A phenylalanine on a loop is the most distinctive residue of this site on a nucleotidyltransferase-like protein from Chryseobacterium. It lies near a largely hydrophobic helix face and a run of acidic residues. Structures and outcomes here all come from prediction, so each effect on binding is a plausible estimate, not a measurement.

Target sequence: MLNEILKKLSEKENLVFVGSVSLMLQGFDVEPKDIDIVVTDLNNLENYTEYETDSKFSFSGKRAYILGEICIDIFIEDELPEYTTINGLKCETIFCMKRYYYIILPLVDSYWQNVIKSKLKILK

Starting minibinder, 89 residues: SGEQMRLLIRMKEIADLLKKEAPEFALAYDLLIRIPVRKLARGIDLIEFLRTQGASALAAAWKRNYGGKPFSDEDARKVVDRFMEVLNQ

Folding the sequences together gives this model.
């Protein structure tokens, strides 16, 4: 189910997987609960149920649900993050992910600081 | 750099203050902070970027994220001008 959803999403050319899905695809021992993506537009995503969430750390994007169970966090940016391709899936590089986490770490509340620190520990 | 990071932290504080001053622009101030975070990751001078491209970048980010909600180029300029005014104090 997750793998089929990832393949379907990857049909969109201007979409990059970030967060735990990117880590899982790059061989880290994580189990994604959500699908986090960066896109430069919403083309071909219009059929997802989506709603704007209250920000967890002011940088939240839109949120959508697939099959009533999997949440997709959609970050709409002017450009894609640096990525590597794994089995046809574009994944944010570990370097780019770490750099981003270090930049936002002092900008978020203590709850999200702990979440980010935990992720940085996994990344070494 | 550490100087750019201290600047970004100050910018976040200013945006949070200005969201209270002008709640009708709260989403715009949130977007305004998100832009420099990405530019810092790429090594761009934040002050120069905001001065020369801030309003156009904010307007484009609004269109991408909130295109169904009204936000004119004048609104973008107003938000960036107020932000830069406080930042320069």
């Amino acid at each position: 189910m997750l793998n089929e959803i990832l393949k379907k999403l990857s049909e969109k050319e201007n979409l990059v997987f970030v967060g735990s899905v990117s880590l899982m695809l790059q061989g880290f021992d994580v189990e994604p609960k959500d699908i986090d993506i960066v896109v430069t537009d919403l083309n071909n995503l219009e059929n997802y149920t989506e709603y704007e969430t209250d920000s967890k750390f002011s940088f939240s994007g839109k949120r959508a649900y697939i099959l009533g169970e999997i949440c997709i966090d959609i970050f709409i940016e002017d450009e894609l993050p640096e990525y590597t391709t794994i089995n046809g899936l574009k994944c944010e590089t570990i370097f780019c992910m770490k750099r981003y986490y270090y930049i936002i770490l002092p900008l978020v509340d203590s709850y999200w600081q702990n979440v980010i620190k935990s992720k940085l520990k996994i990344l070494k | 750099s550490g100087e750019q990071m201290r600047l970004l932290i100050r910018m976040k504080e200013i945006a949070d203050l200005l969201k209270k001053e002008a709640p009708e622009f709260a989403l715009a101030y949130d977007l305004l902070i998100r832009i420099p975070v990405r530019k810092l990751a790429r090594g761009i001078d934040l002050i120069e970027f905001l001065r020369t491209q801030g309003a156009s970048a904010l307007a484009a980010a609004w269109k991408r994220n909130y295109g169904g909600k009204p936000f004119s180029d004048e609104d973008a300029r107003k938000v960036v001008d107020r932000f830069m005014e406080v930042l320069n104090q």

The binder's first helix rests on target Ile103, Pro106 and Leu107. Its second reaches Phe59, Tyr100 and the acidic Glu77, Asp78 and Glu79, and its third lies against Ile76 to Asp78. Replacements are all in the binder, and each variant is made from, and compared with, the best so far, called the working design.

The replacement p.Val37Ala shortens a second-helix residue that packs on target Phe59 and Tyr100. The variant ranks worse and has no reliable placement. Alanine probably leaves space unfilled beside the aromatic rings.

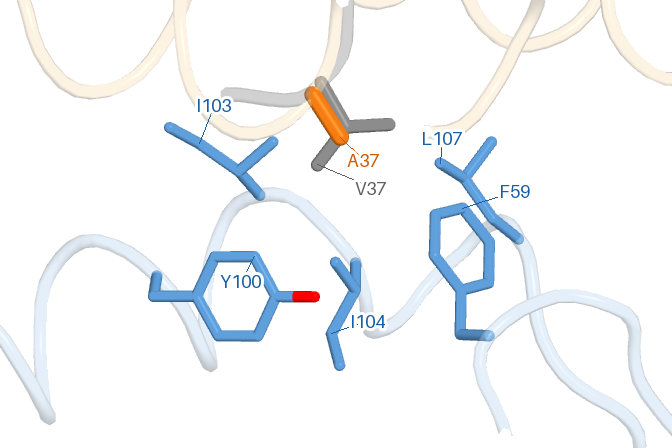
The p.Val37Ala site, with the old side chain gray, the new one orange, and target Phe59, Tyr100, Ile103, Ile104 and Leu107 blue. Here and below, any dashes link polar atoms that lie close in one sampled model; the description keeps to bonds found in a majority of the models.

In the third helix, p.Arg64Glu reverses the charge of a residue lying against target Ile76, Glu77 and Asp78. Predicted binding is greatly reduced, and the binder's position becomes uncertain. Repulsion from the acidic loop is a likely cause.

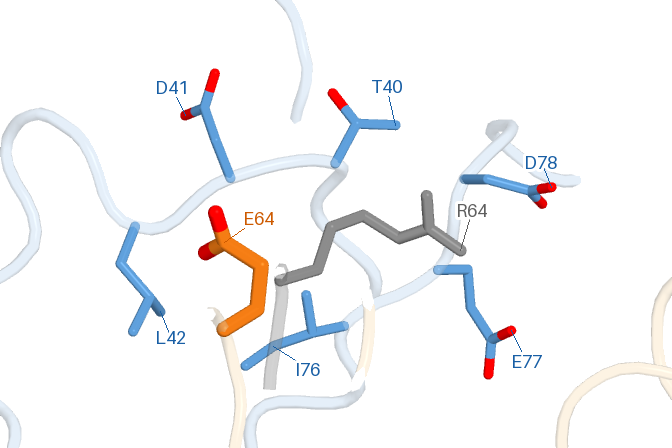
The p.Arg64Glu site with target Ile76, Glu77 and Asp78.

The pair p.Lys39His/p.Arg64Phe alters the same arginine and a second-helix lysine that forms a salt bridge with target Asp78. It scores far below the working design, with no dependable pose. Less positive charge near the acidic loop may matter, but the two effects cannot be separated.

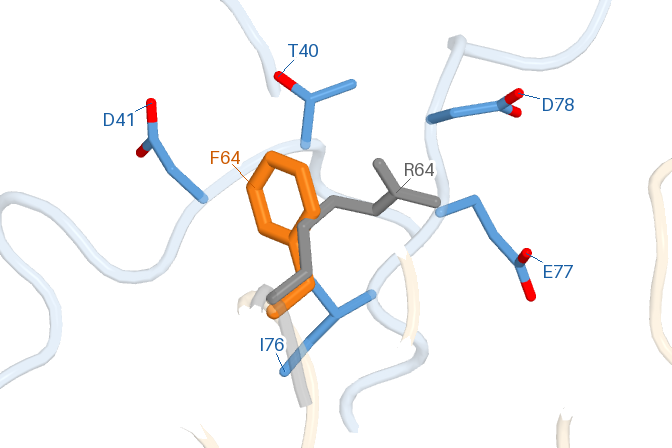
The p.Arg64Phe replacement laid onto the earlier design's pose, near target Ile76, Glu77 and Asp78.

Binder Leu8, in the first helix, packs on target Leu107. The variant p.Leu8Arg ranks far worse and cannot be placed with confidence. A charged group presumably suits this leucine pairing poorly.

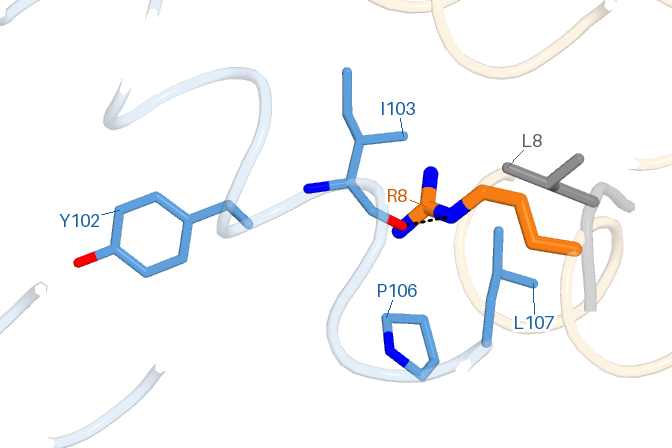
The p.Leu8Arg site with target Ile103, Pro106 and Leu107.

On its own, p.Lys39Asn puts a short, neutral amide in place of the lysine paired with target Asp78. Predicted binding is greatly improved, and this becomes the working design. Asn39 has no stable contact with the target, but binder Arg42 picks up Asp78 and binder Lys12 now packs on Leu107. Hydrogen bonds from the binder's Ala41 backbone to Arg99 and from Arg42 to the Leu80 backbone are lost. The benefit seems indirect, perhaps a reseating of the binder.

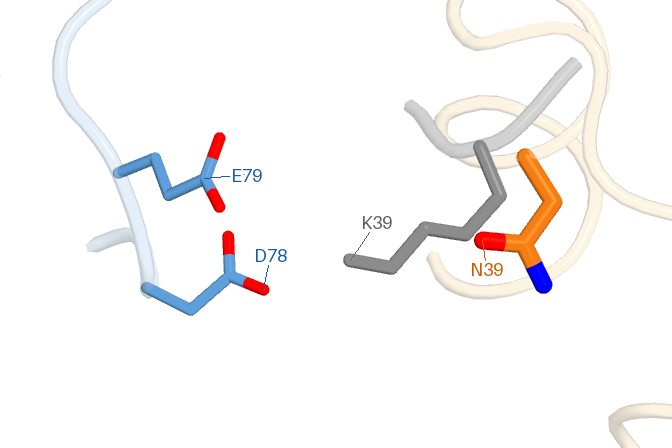
The p.Lys39Asn site with target Asp78 and Glu79.

The replacement p.Lys19Asp reverses a first-helix charge that has no consistent partner on the target. It is predicted to diminish binding sharply. Asp19 does form a salt bridge with target Lys56, so the contacts leave the drop unexplained.

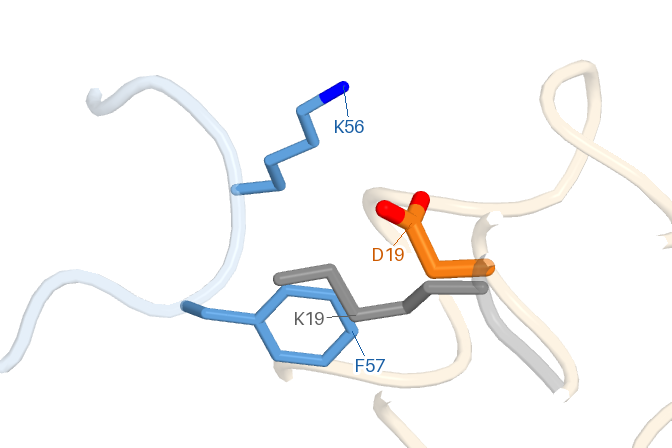
The p.Lys19Asp site with target Lys56 and Phe57.

In the second helix, p.Asp30Tyr/p.Arg38Val changes an aspartate without lasting target contact and an arginine that forms salt bridges with target Glu77 and Asp78. The variant scores far lower. Tyr30 packs on Ser58 and Phe59, while Val38 only grazes Glu77. Binder Arg42 also loses its bridge to Asp78, and Arg64 its packing on Glu77. A loosened hold on the acidic loop may outweigh the new packing, though neither replacement is tested alone.

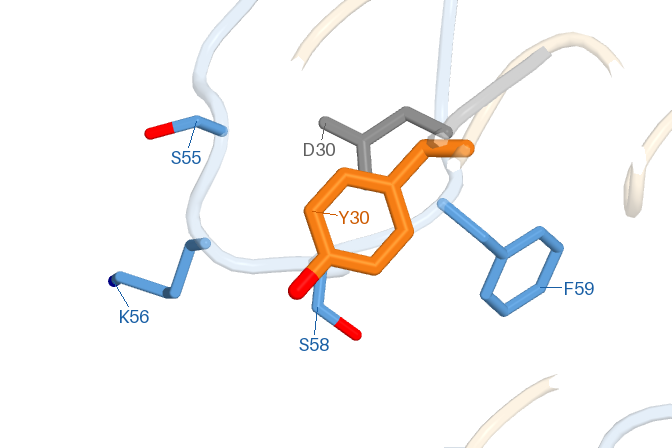
The p.Asp30Tyr replacement with target Ser58 and Phe59.

With p.Val37Leu, the valine now packing on target Tyr100 grows larger. This ranks far worse and yields no trustworthy pose. Since alanine also falls short, the position appears sensitive to size and shape.

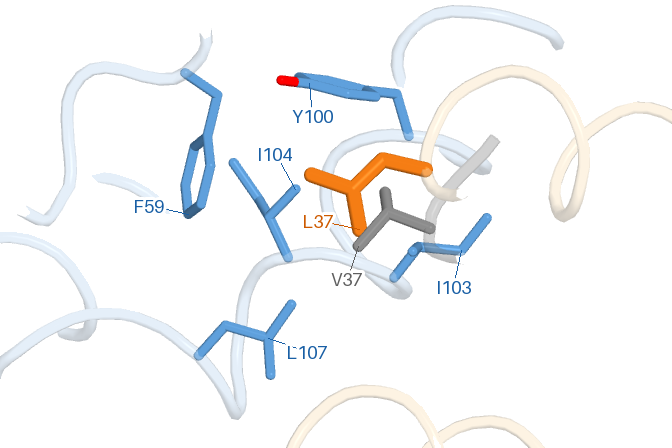
The p.Val37Leu site with target Phe59, Tyr100, Ile103 and Ile104.

Binder Met5 lies on target Ile103 and Pro106. Under p.Met5Pro, predicted binding is much reduced and the docking is unresolved. Proline lacks methionine's reach and may distort the start of the first helix.

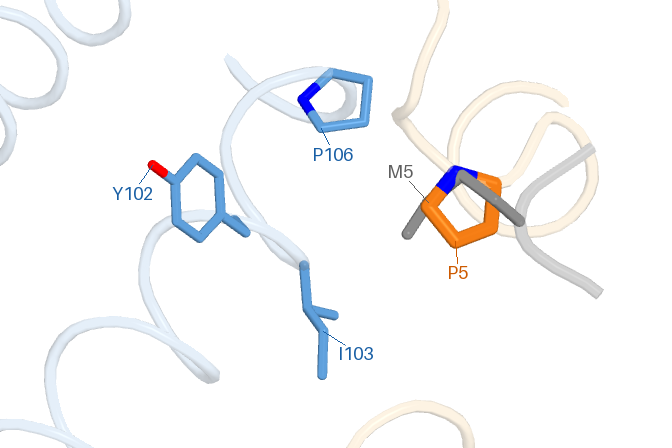
The p.Met5Pro replacement laid onto the earlier design's pose, near target Tyr102, Ile103 and Pro106.

The variant p.Leu27Ile/p.Val37Thr changes a second-helix leucine with no regular target contact, together with the valine on target Tyr100. It scores well below the working design. Ile27 stays off the target, and Thr37 packs on Phe59 and Tyr100. Binder Ala41 regains its backbone bond to Arg99, but Lys12 leaves Leu107. A hydroxyl in a nonpolar spot could be costly, as could the change at position 27.

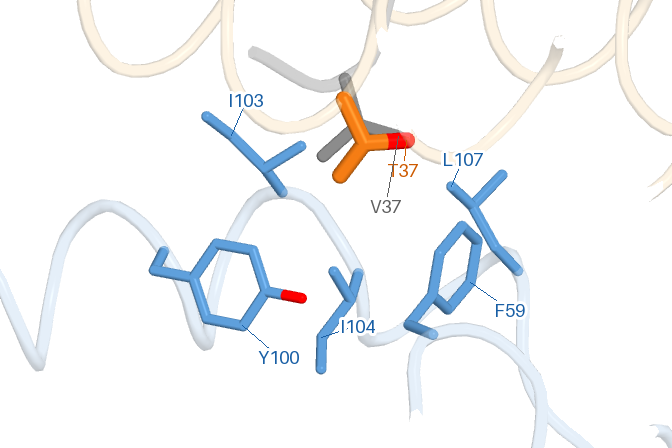
The p.Val37Thr replacement with target Phe59 and Tyr100.

Next, p.Leu27Glu puts a charge at that same non-contacting leucine. The variant ranks far worse, without a settled pose. No lost contact at this position explains it, so the leucine may support the binder's own fold.

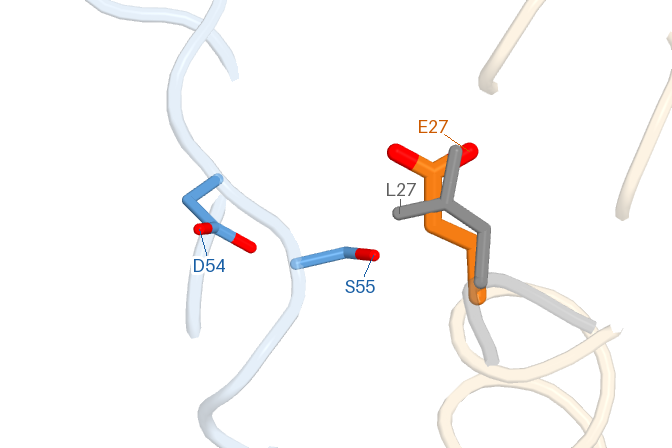
The p.Leu27Glu replacement laid onto the earlier design's pose, near target Asp54 and Ser55.

The pair p.Lys19Glu/p.Leu27Ile alters residues that both lack a persistent target partner. Predicted binding is strongly reduced, and no clear binding mode emerges. Either could be responsible, since an acid at 19 and isoleucine at 27 each appear in an earlier low-ranking variant.

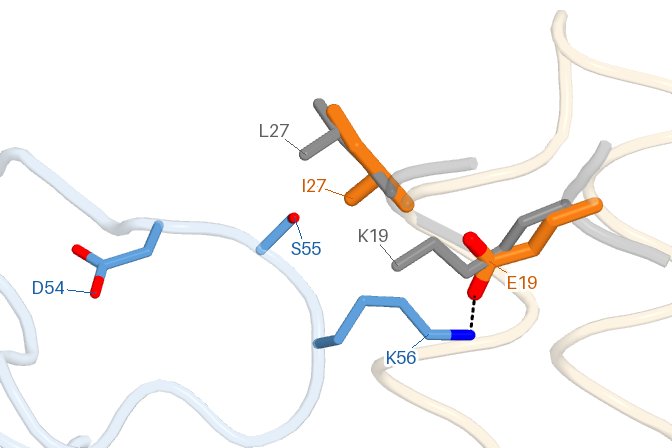
The p.Lys19Glu/p.Leu27Ile sites with target Asp54, Ser55 and Lys56.

Binder Leu40 packs on target Ile103 from the second helix. The replacement p.Leu40Pro is predicted to diminish binding greatly and leaves the pose in doubt. Proline probably both removes the packing and disrupts the helix.

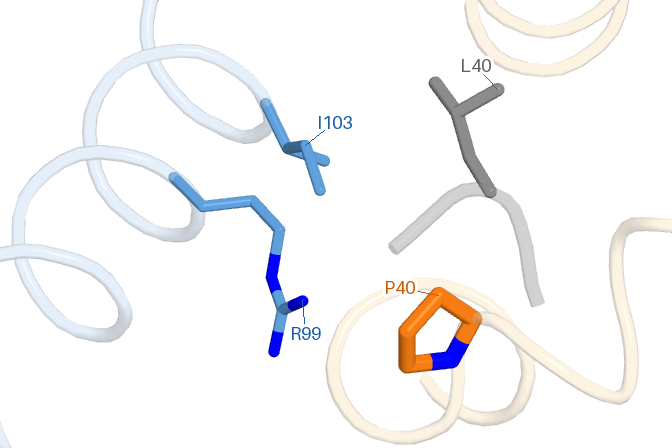
The p.Leu40Pro site with target Arg99 and Ile103.

In p.Leu8Lys/p.Leu27Tyr, the leucine on target Leu107 and the leucine without a target partner change together. The variant scores far lower and is not reliably docked. This fits a poor tolerance for charge at position 8, although Tyr27 may contribute.

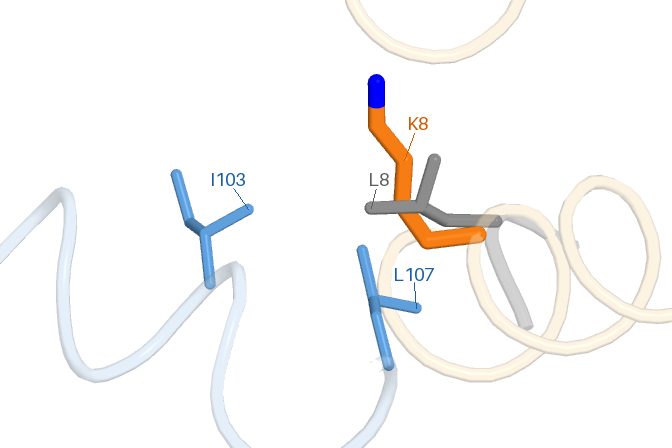
The p.Leu8Lys replacement laid onto the earlier design's pose, near target Ile103 and Leu107.

The replacement p.Ile9Lys affects a first-helix residue resting on target Pro106. It ranks far worse, with an uncertain placement. The nonpolar proline ring likely offers nothing to offset lysine's charge.

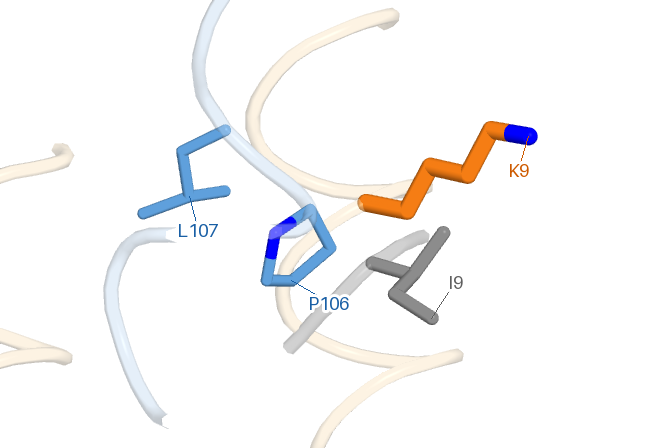
The p.Ile9Lys site with target Pro106 and Leu107.

The variant p.Met5Gln/p.Pro36Leu replaces the methionine on target Ile103 and Pro106 and a second-helix proline with no sustained target contact. It is predicted to boost binding greatly and becomes the working design. Gln5 hydrogen-bonds to the Ile103 backbone, while Leu36 has no steady partner on the target. Binder Ile9 gains packing on Leu107, and Val37 on Ile103 and Ile104. Removing proline may regularize the helix next to Val37, but the credit cannot be divided between that and the new hydrogen bond.

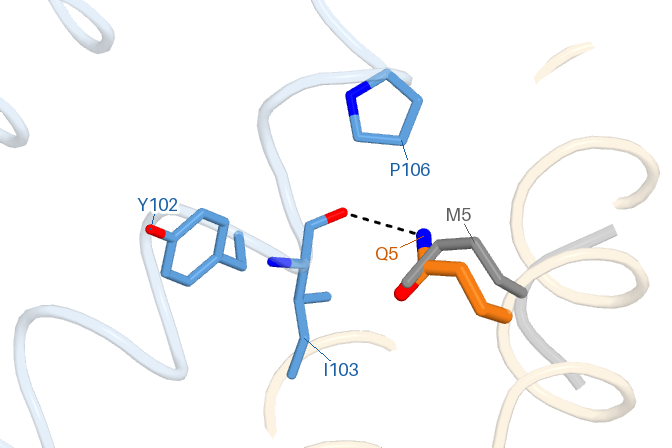
The p.Met5Gln replacement with target Tyr102, Ile103 and Pro106.

In this working design, binder Asp30 packs on and hydrogen-bonds to target Ser58. With p.Asp30Leu, predicted binding is greatly reduced. Leu30 packs on Ser60 instead, and binder Tyr66 and Lys69 reach target Glu52. Meanwhile binder Ile9 loses Leu107, Arg34 loses Gly61, and Val37 loses Phe59. The small polar side chain may help position the binder along this loop.

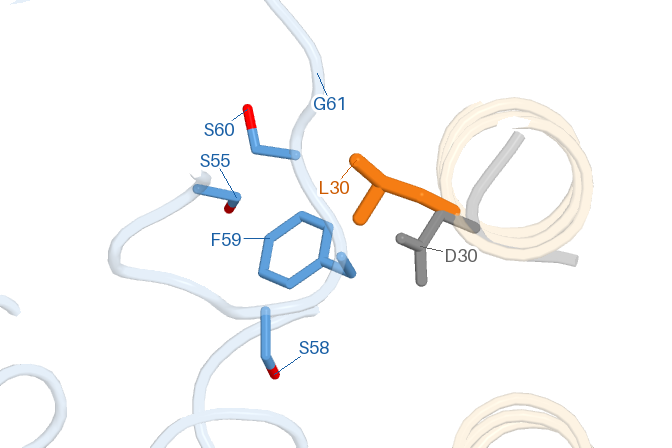
The p.Asp30Leu site with target Ser58, Phe59, Ser60 and Gly61.

The replacement p.Arg42Met removes a second-helix charge paired with target Asp78 and Glu79. Predicted binding is essentially unchanged, and the working design keeps its arginine. Met42 only brushes Glu79, and binder Arg38 loses its packing on Glu77. However, binder Arg64 gains a salt bridge to Asp78 and a bond to the Thr40 backbone, and Ala41 packs on Arg99, which may compensate.

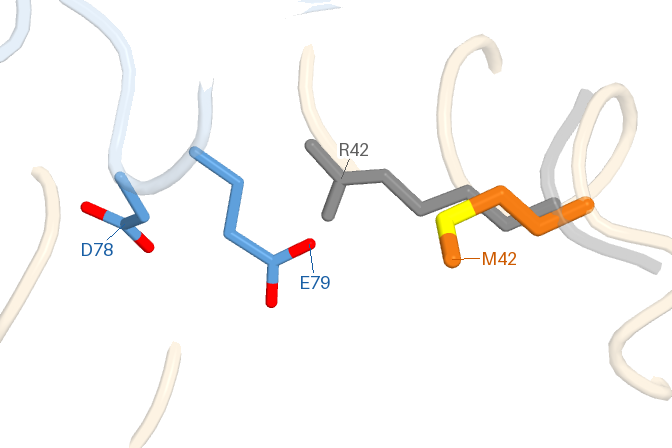
The p.Arg42Met site with target Asp78 and Glu79.

The best design overall carries p.Met5Gln/p.Pro36Leu/p.Lys39Asn. It ranks far better than the start, and its interface is predicted with confidence.

Final sequence: SGEQQRLLIRMKEIADLLKKEAPEFALAYDLLIRILVRNLARGIDLIEFLRTQGASALAAAWKRNYGGKPFSDEDARKVVDRFMEVLNQ

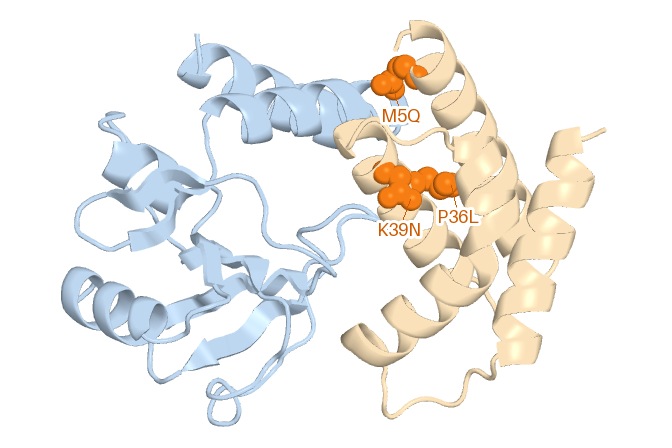
The final complex, with the target pale blue, the binder pale orange, and side chains that differ from the start as orange spheres.

For this target, the predictions favor nonpolar binder residues against the hydrophobic surface: Leu8 and Ile9 on Pro106 and Leu107, Leu40 on Ile103, and a compact Val37 among Phe59, Tyr100, Ile103 and Ile104. At the edges they favor Asp30 bonded to target Ser58 and, as a pair, Gln5 and Leu36. Binder Arg34, Arg38 and Arg64 meet the acidic loop, although Arg34 is untested and Arg38 is changed only in combination. Not every salt bridge is needed, since Arg42 appears replaceable and asparagine is preferred to lysine at 39.

The predictions argue against positive charge at binder positions 8 and 9, acids at 19 and 64, proline at 5 and 40, large hydrophobic residues at 30, and resizing Val37. They also favor keeping Leu27, even though it makes no steady contact with the target.